Side-chain swaps in a minibinder against a viral thioredoxin domain

The starting design was a helical minibinder of 65 residues, modelled against a thioredoxin domain-containing protein from a viral metagenome. All structures and effects described here came from computation, and none was measured experimentally.

Target sequence: MPALPLLTELRDRAHFAEVLQKNPGLFIVKFGAEWCGPCKKIEGLVHEWFEQTNEKVQCAVIDVDEAFDVYAFLKSKKMVNGIPAILCYEKGNINYVPNDVVIGADPEQVGAFFTRCLSKVM

Starting design: DEDSEEELDEFFAWGREQIKLYKQGKADPDFAEAYAKGTAKGDFGDAMMKALRRAFKKWKKRVNQ

Co-folded model of the target and the binder:
């Protein structure tokens, strides 16, 4: 189990901003959907990485159907392109521009992303 | 581009509600078509987003007439 309870909702951009302000060290959010085949390919890998996090990392697994406002906004700003997409925000970053991102379902790229992110707090 | 920050905000809120309506079979027909085609492809790509934005603009034009 992750050290902090997993977030499963990002209701809108105001809620997203609130989460960024309360960031304990890193905020790592994965966007996906039930209808997304590639998302399923990395679900287990991402879960395993989230389980290794400490109390400095807030993890989120977000269904874009339940977070259209946030995802569409990020898409419109070209911060994401498709799903799955995993973004990392460092504490103090209250801007929509993530500190790091991985798009797609390549397990090597996903692993490298987590290695980069978690080295900042672990 | 042409879409103001206010108009984009309206699109985001509208799209959120349209997804809820889609799951109930009550979404705007243009939204429903774009969403069904996009989700069948399995990602939230540029083509899907452009089609959803077009559906929003058509809807907004209809409600302003």
């Amino acid at each position: 189990m992750p050290a902090l309870p997993l977030l499963t909702e990002l209701r809108d951009r105001a809620h997203f901003a609130e989460v960024l302000q309360k960031n304990p060290g890193l905020f790592i959010v994965k966007f996906g959907a039930e209808w997304c085949g590639p998302c399923k390919k990395i679900e287990g890998l991402v879960h395993e990485w989230f389980e290794q996090t400490n109390e400095k990392v807030q993890c989120a697994v977000i269904d874009v159907d339940e977070a259209f406002d946030v995802y569409a906004f990020l898409k419109s700003k070209k911060m994401v392109n498709g799903i799955p997409a995993i973004l990392c925000y460092e504490k103090g970053n209250i801007n929509y521009v993530p500190n790091d991102v991985v798009i797609g379902a390549d397990p090597e790229q996903v692993g490298a992303f987590f290695t980069r992110c978690l080295s900042k707090v672990m | 581009d042409e879409d103001s920050e206010e108009e984009l905000d309206e699109f985001f809120a509208w799209g959120r509600e349209q997804i809820k309506l889609y799951k109930q079979g009550k979404a705007d027909p243009d939204f429903a078509e774009a969403y069904a085609k996009g989700t069948a492809k399995g990602d939230f790509g540029d083509a899907m987003m452009k089609a959803l934005r077009r559906a929003f603009k058509k809807w907004k034009k209809r409600v302003n007439q």

The binder lay across the target's surface from V64 to S76. Its F11, I19, F44 and L52 gathered around target F68, while its F12 and M49 rested near target A72, and its T39 and F44 reached target W35. Salt bridges joined binder D9, R16, K23 and D46 to target R13, D69, E66 and K75, respectively. Each mutant carried one swap in the binder and was compared with the reference, the best design up to that point.

(1) K58A shortened a lysine in the binder's third helix that had no steady contact with the target. The interaction was predicted to be undisturbed, and the starting design remained the reference. The alanine made no contact either, which suggested that this position lay outside the interface.

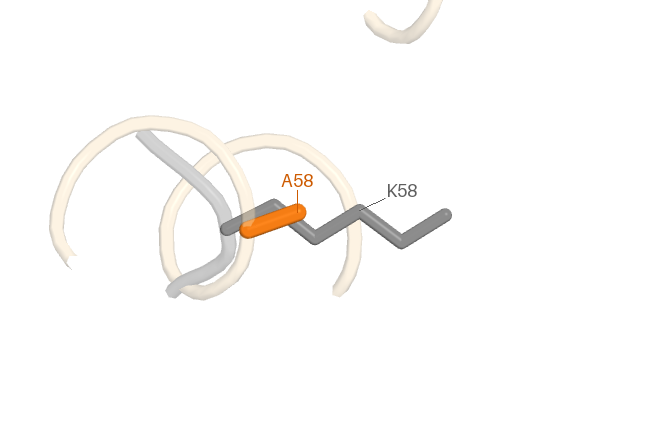
K58A, with the old side chain in gray and the new in orange; target residues, blue in these close-ups, are too distant to appear here. Here and below, any dashes link polar atoms that lie close in one sampled model; the text counts only contacts that most of the models share.

(2) D9E lengthened a first-helix aspartate that formed a salt bridge with target R13. The mutant was expected to bind much as before and was not adopted. Glutamate kept the bridge, presumably because two flexible, oppositely charged side chains could absorb the extra methylene group.

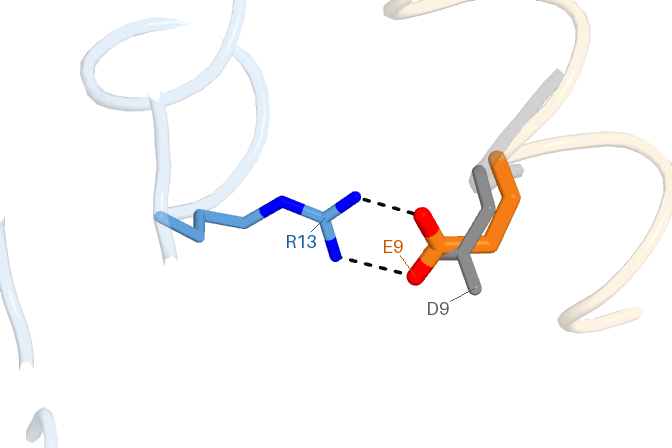
D9E beside target R13.

(3) T39Y placed a large aromatic ring in the second helix, where threonine had rested against target W35. The mutant was predicted to be a far weaker binder than the reference, and it could not be placed reliably on the target. The space beside the tryptophan probably suited a compact side chain and left too little room for tyrosine.

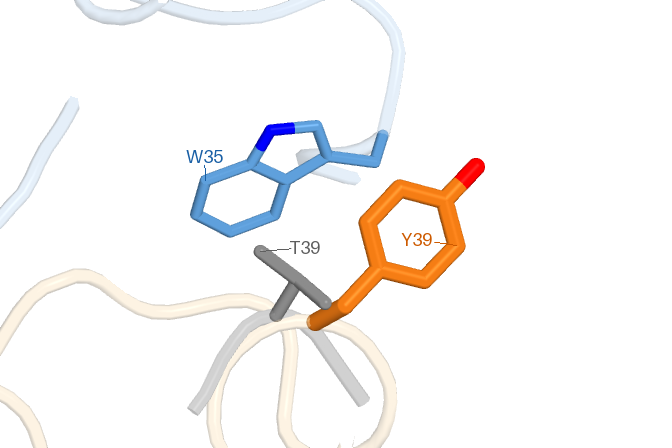
T39Y beside target W35.

(4) D43A removed a carboxylate from the loop between the second and third helices, where it had only grazed target W35 and I83. The calculations indicated a neutral effect on complex formation, and the reference stood. Alanine still brushed W35. In this design, the aspartate apparently contributed little that a methyl group could not supply.

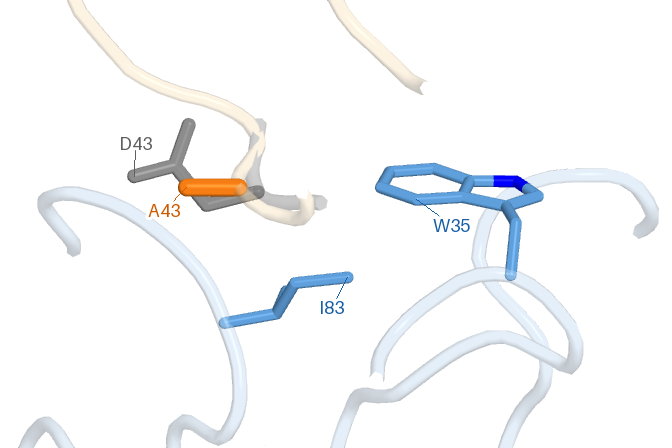
D43A with target W35 and I83.

(5) F44H altered a loop phenylalanine that lay against target W35, V64, F68 and Y71 and shared a backbone hydrogen bond with target G82. The modelled interaction was severely undermined, leaving no dependable binding arrangement. Histidine is also aromatic, but it is smaller and more polar. It probably filled this hydrophobic pocket poorly and paid a price for taking its ring nitrogens out of water.

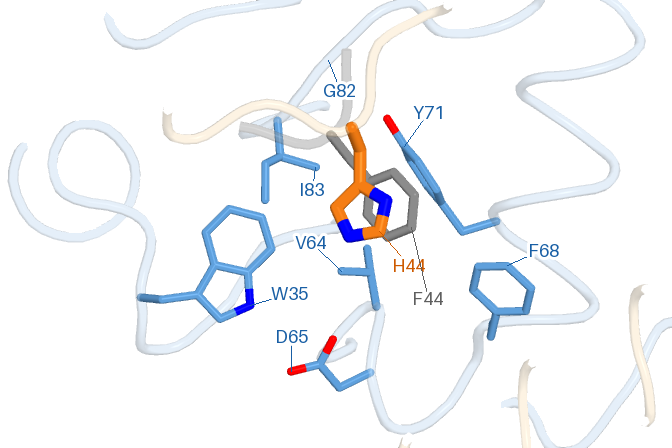
F44H among target W35, V64, F68 and Y71.

(6) L52K introduced a charge into the third helix, where leucine had leaned on target F68. The mutant was expected to bind far less avidly, and its position on the target became uncertain. Burying an ammonium group among nonpolar side chains is costly, and it may have disturbed both the contact with F68 and the binder's own core.

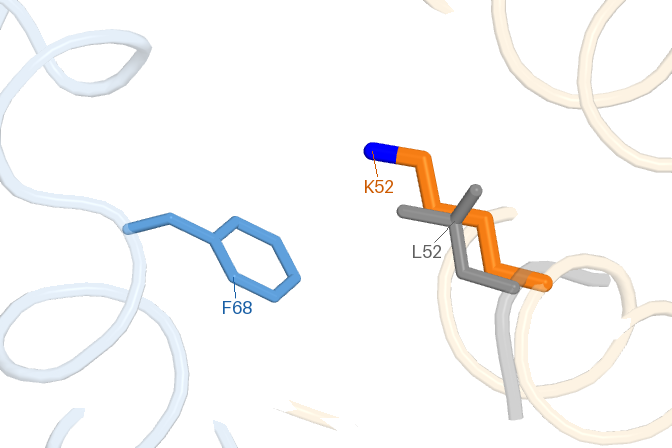
L52K beside target F68.

(7) A34V enlarged a second-helix alanine that had no lasting contact with the target. The mutant was predicted to be a weaker binder than the reference. Valine did not reach the target either, so the contacts offered no explanation. Its branched side chain suits helices less well than alanine does, and it may have unsettled the helix carrying binder Y35 and T39.

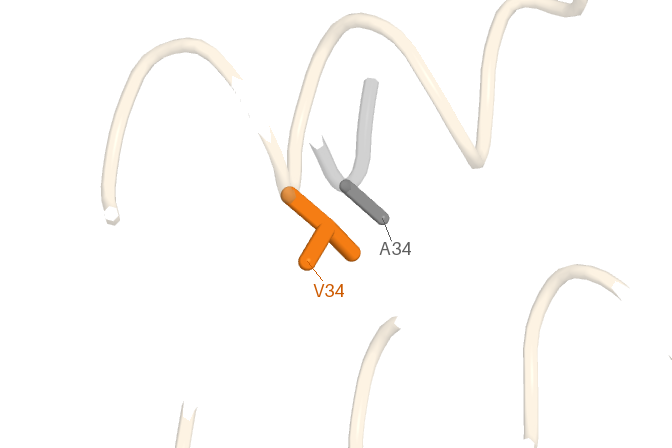
A34V, with no target residue near enough to be drawn.

(8) E10A removed a first-helix glutamate that made no steady contact with the target. The calculations indicated that the swap strongly favored complex formation, and this mutant became the reference. Alanine likewise touched nothing on the target, although binder R16 now lay against target D69 and binder F12 lost its contact with target R13. These shifts hardly explained so large a gain. Possibly alanine steadied the helix and eased repulsion, both within an acidic stretch of the binder and toward the target's acidic patch.

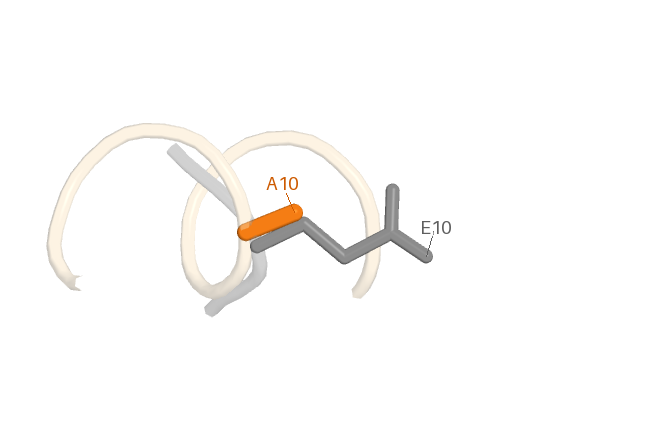
E10A, with no target residue near enough to be drawn.

(9) I19N put a polar amide in the first helix, where isoleucine had sat against target D65 and F68. The interaction was predicted to be greatly undermined. Asparagine only skimmed D65, and binder M49 also lost contact with F68. Binder R16 gave up its bonds to target D69 and the R11 backbone for a salt bridge with target D12. Other new contacts, including a hydrogen bond from binder K23 to the target's D65 backbone, did not compensate. An amide was probably ill suited to the edge of the nonpolar cluster around F68.

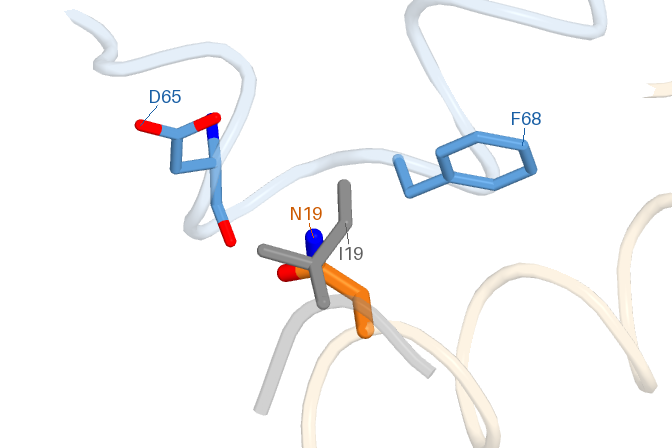
I19N with target D65 and F68.

(10) A13D added a negative charge to the first helix, at a position with no steady target contact. The mutant was expected to bind less avidly than the reference. The aspartate formed a salt bridge with target R13 but also came close to target D69, against which binder R16 no longer rested. Repulsion between the carboxylates, perhaps together with aspartate's poor helix propensity, appeared to outweigh the new bridge.

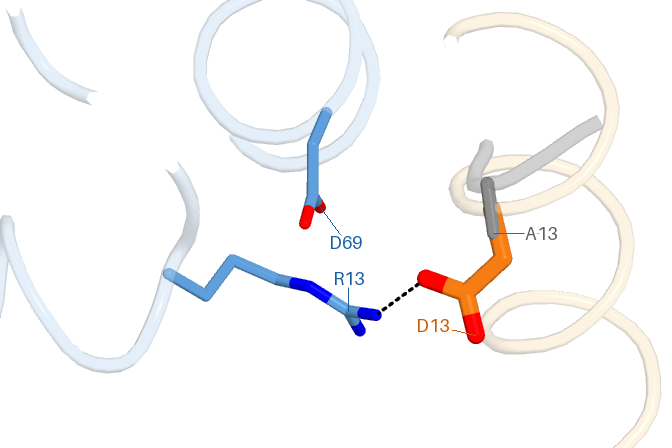
A13D with target R13 and D69.

(11) G45Q gave a side chain to a loop glycine that had lightly touched target K75. The mutant was predicted to be a weaker binder than the reference. Glutamine made only glancing contacts with target K75, N81 and G82. Binder F44 regained its backbone hydrogen bond with G82 and binder F12 returned to target R13, but the binder's F12, R16 and M49 lost their respective contacts with target S76, D69 and F68. The long, neutral side chain may have shifted the binder while offering little in return.

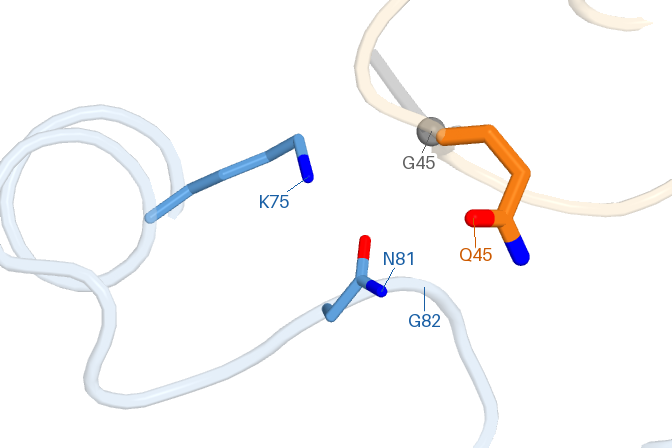
G45Q with target K75, N81 and G82.

(12) G45D placed a short acidic side chain on the same glycine, at the fringe of target K75. The calculations indicated that it favored complex formation, and the mutant, carrying E10A and G45D, became the reference. Aspartate still barely reached K75 and formed no salt bridge, but binder D43 gained a hydrogen bond to the backbone of target I83. Aspartate often stabilizes turns and the starts of helices, so it may have organized the loop, helped by a loose attraction to the lysine.

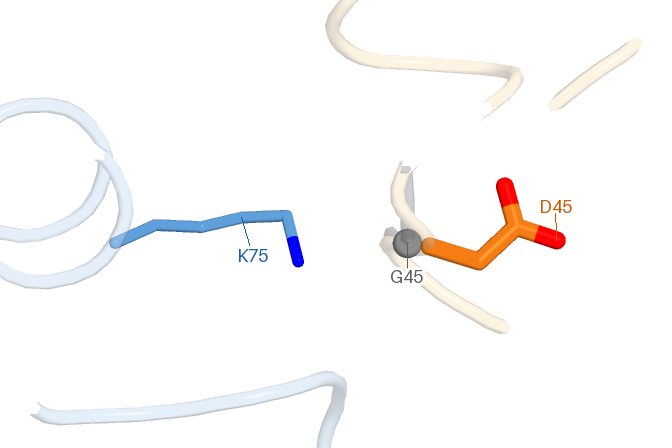
G45D beside target K75.

(13) I19A trimmed the isoleucine lying against target D65 and F68 to a methyl group. The modelled interaction was reinforced, and the swap joined E10A and G45D in the new reference. Alanine scarcely touched either residue, but binder Y35 now met target F68, binder F12 met target R13, and binder M49 met target S76. Binder R16 lost several contacts, including its salt bridge with target D69. The smaller residue probably let the surfaces settle together differently, without introducing a polar group as asparagine had.

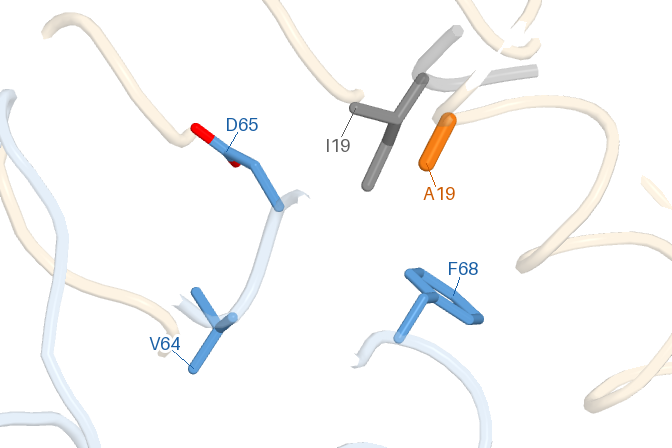
I19A with target V64, D65 and F68.

(14) D45A removed the loop carboxylate that sat in light contact with target K75. The mutant was expected to bind much less avidly, and no trustworthy model of the complex emerged. Since aspartate had also outperformed glycine, and glutamine had not, the benefit probably came from its charge or its hydrogen-bonding geometry, and not simply from having a side chain here.

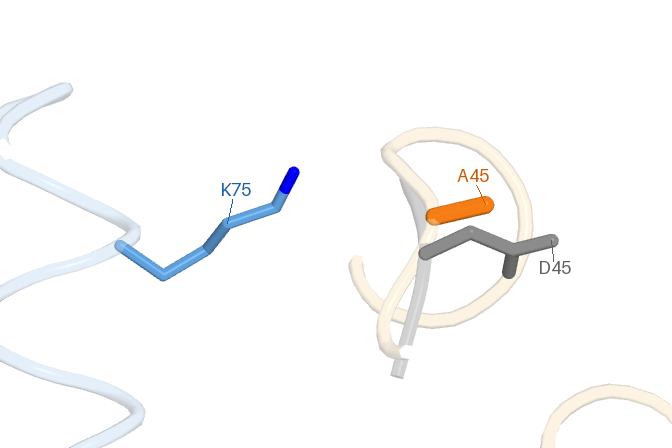
D45A beside target K75.

(15) D43L put a bulky hydrophobic residue in place of the loop aspartate, which now hydrogen-bonded to the backbone of target I83. The mutant was predicted to be a far weaker binder than the reference. Leucine could not make that bond and merely brushed target W35 and I83. Binder F44 gained contact with target V64, while binder M49 parted from target S76. The earlier tolerance of alanine suggested that the aspartate mattered mainly once the bond had formed, though leucine's bulk may have added to the loss.

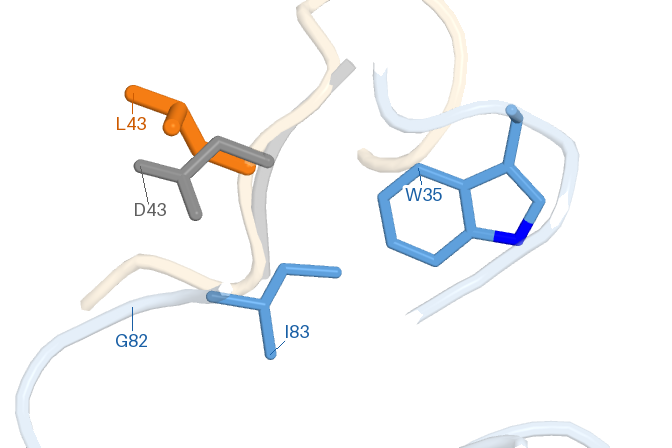
D43L with target W35, G82 and I83.

(16) Y35P replaced a second-helix tyrosine that hydrogen-bonded to target D65 and lay against target F68. The calculations indicated that the swap strongly disfavored complex formation, and they gave no credible placement of the binder. Proline removed both the hydroxyl and the aromatic ring, and it also tends to break helices. These possible causes could not be separated.

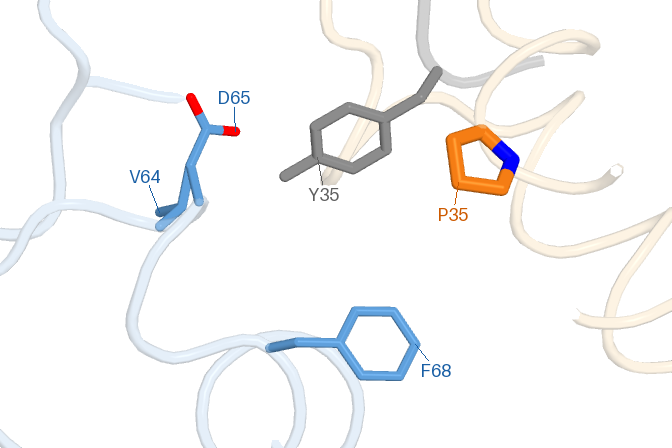
Y35P with target V64, D65 and F68.

(17) D43G removed the whole side chain of the aspartate bonded to the target's I83 backbone. The interaction was predicted to be undermined, though less severely than with leucine. Glycine made only faint contact with target W35 and G82, and again binder F44 gained target V64 while binder M49 lost target S76. That both a large and a minimal residue did harm pointed to the missing hydrogen bond as a shared cause.

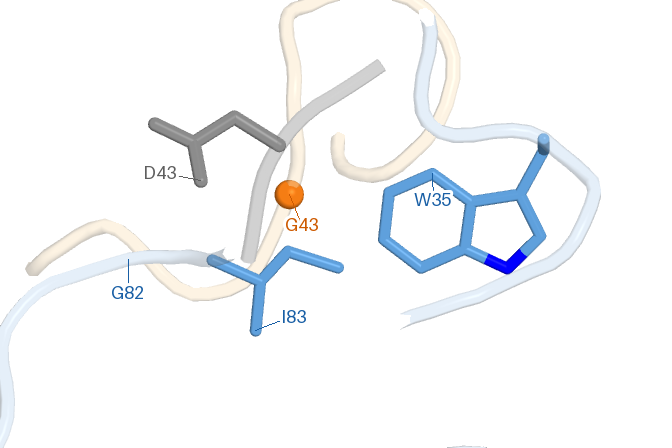
D43G with target W35, G82 and I83.

(18) A19E introduced a long acidic side chain where alanine had lain just within reach of target D65 and F68. The mutant was expected to bind far less avidly, and how it would sit on the target was unresolved. Glutamate would probably have brought its charge close to target D65 and E66 and crowded F68. Together with the asparagine mutant, this suggested that the site preferred nonpolar residues.

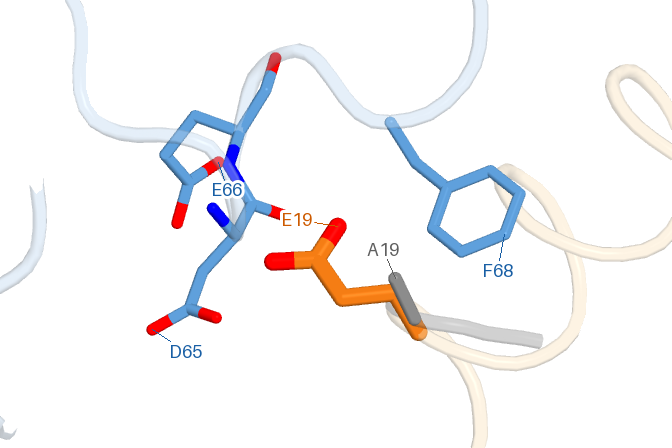
A19E, overlaid on the earlier design's pose, with target D65, E66 and F68.

The best design overall was mutant 13, which combined E10A, I19A and G45D. It was predicted to bind far better than the starting design, and its interface was modelled with confidence.

Final design: DEDSEEELDAFFAWGREQAKLYKQGKADPDFAEAYAKGTAKGDFDDAMMKALRRAFKKWKKRVNQ

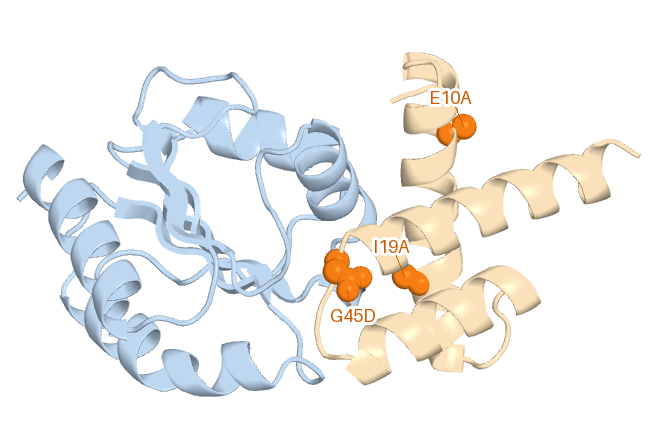
The final complex, with the target in pale blue, the binder in pale orange and the side chains that differ from the start as orange spheres.

For this target, the predictions favored a hydrophobic center with polar contacts around it. On the binder, that meant phenylalanine at position 44 against target W35, F68 and Y71, leucine at 52 against target F68, and tyrosine at 35 reaching target F68 and D65. Compact residues were preferred at binder position 39 and at 19, where nonpolar alanine did best. Aspartate was favored at both 43 and 45 in the binder's loop, the former bonding to the target's I83 backbone, while either acid served at 9 opposite target R13. Binder F11, F12 and M49 and the salt bridges from binder K23 and D46 were also part of the final interface, but were never varied.

The predictions disfavored polar or charged groups around target F68, added acids near target D65, E66 and D69, and bulk at binder positions 39 and 43 beside target W35. They also favored alanine at binder positions 10, 13 and 34 and disfavored proline at 35, suggesting that the helices supporting the interface deserved as much care as the contacts themselves.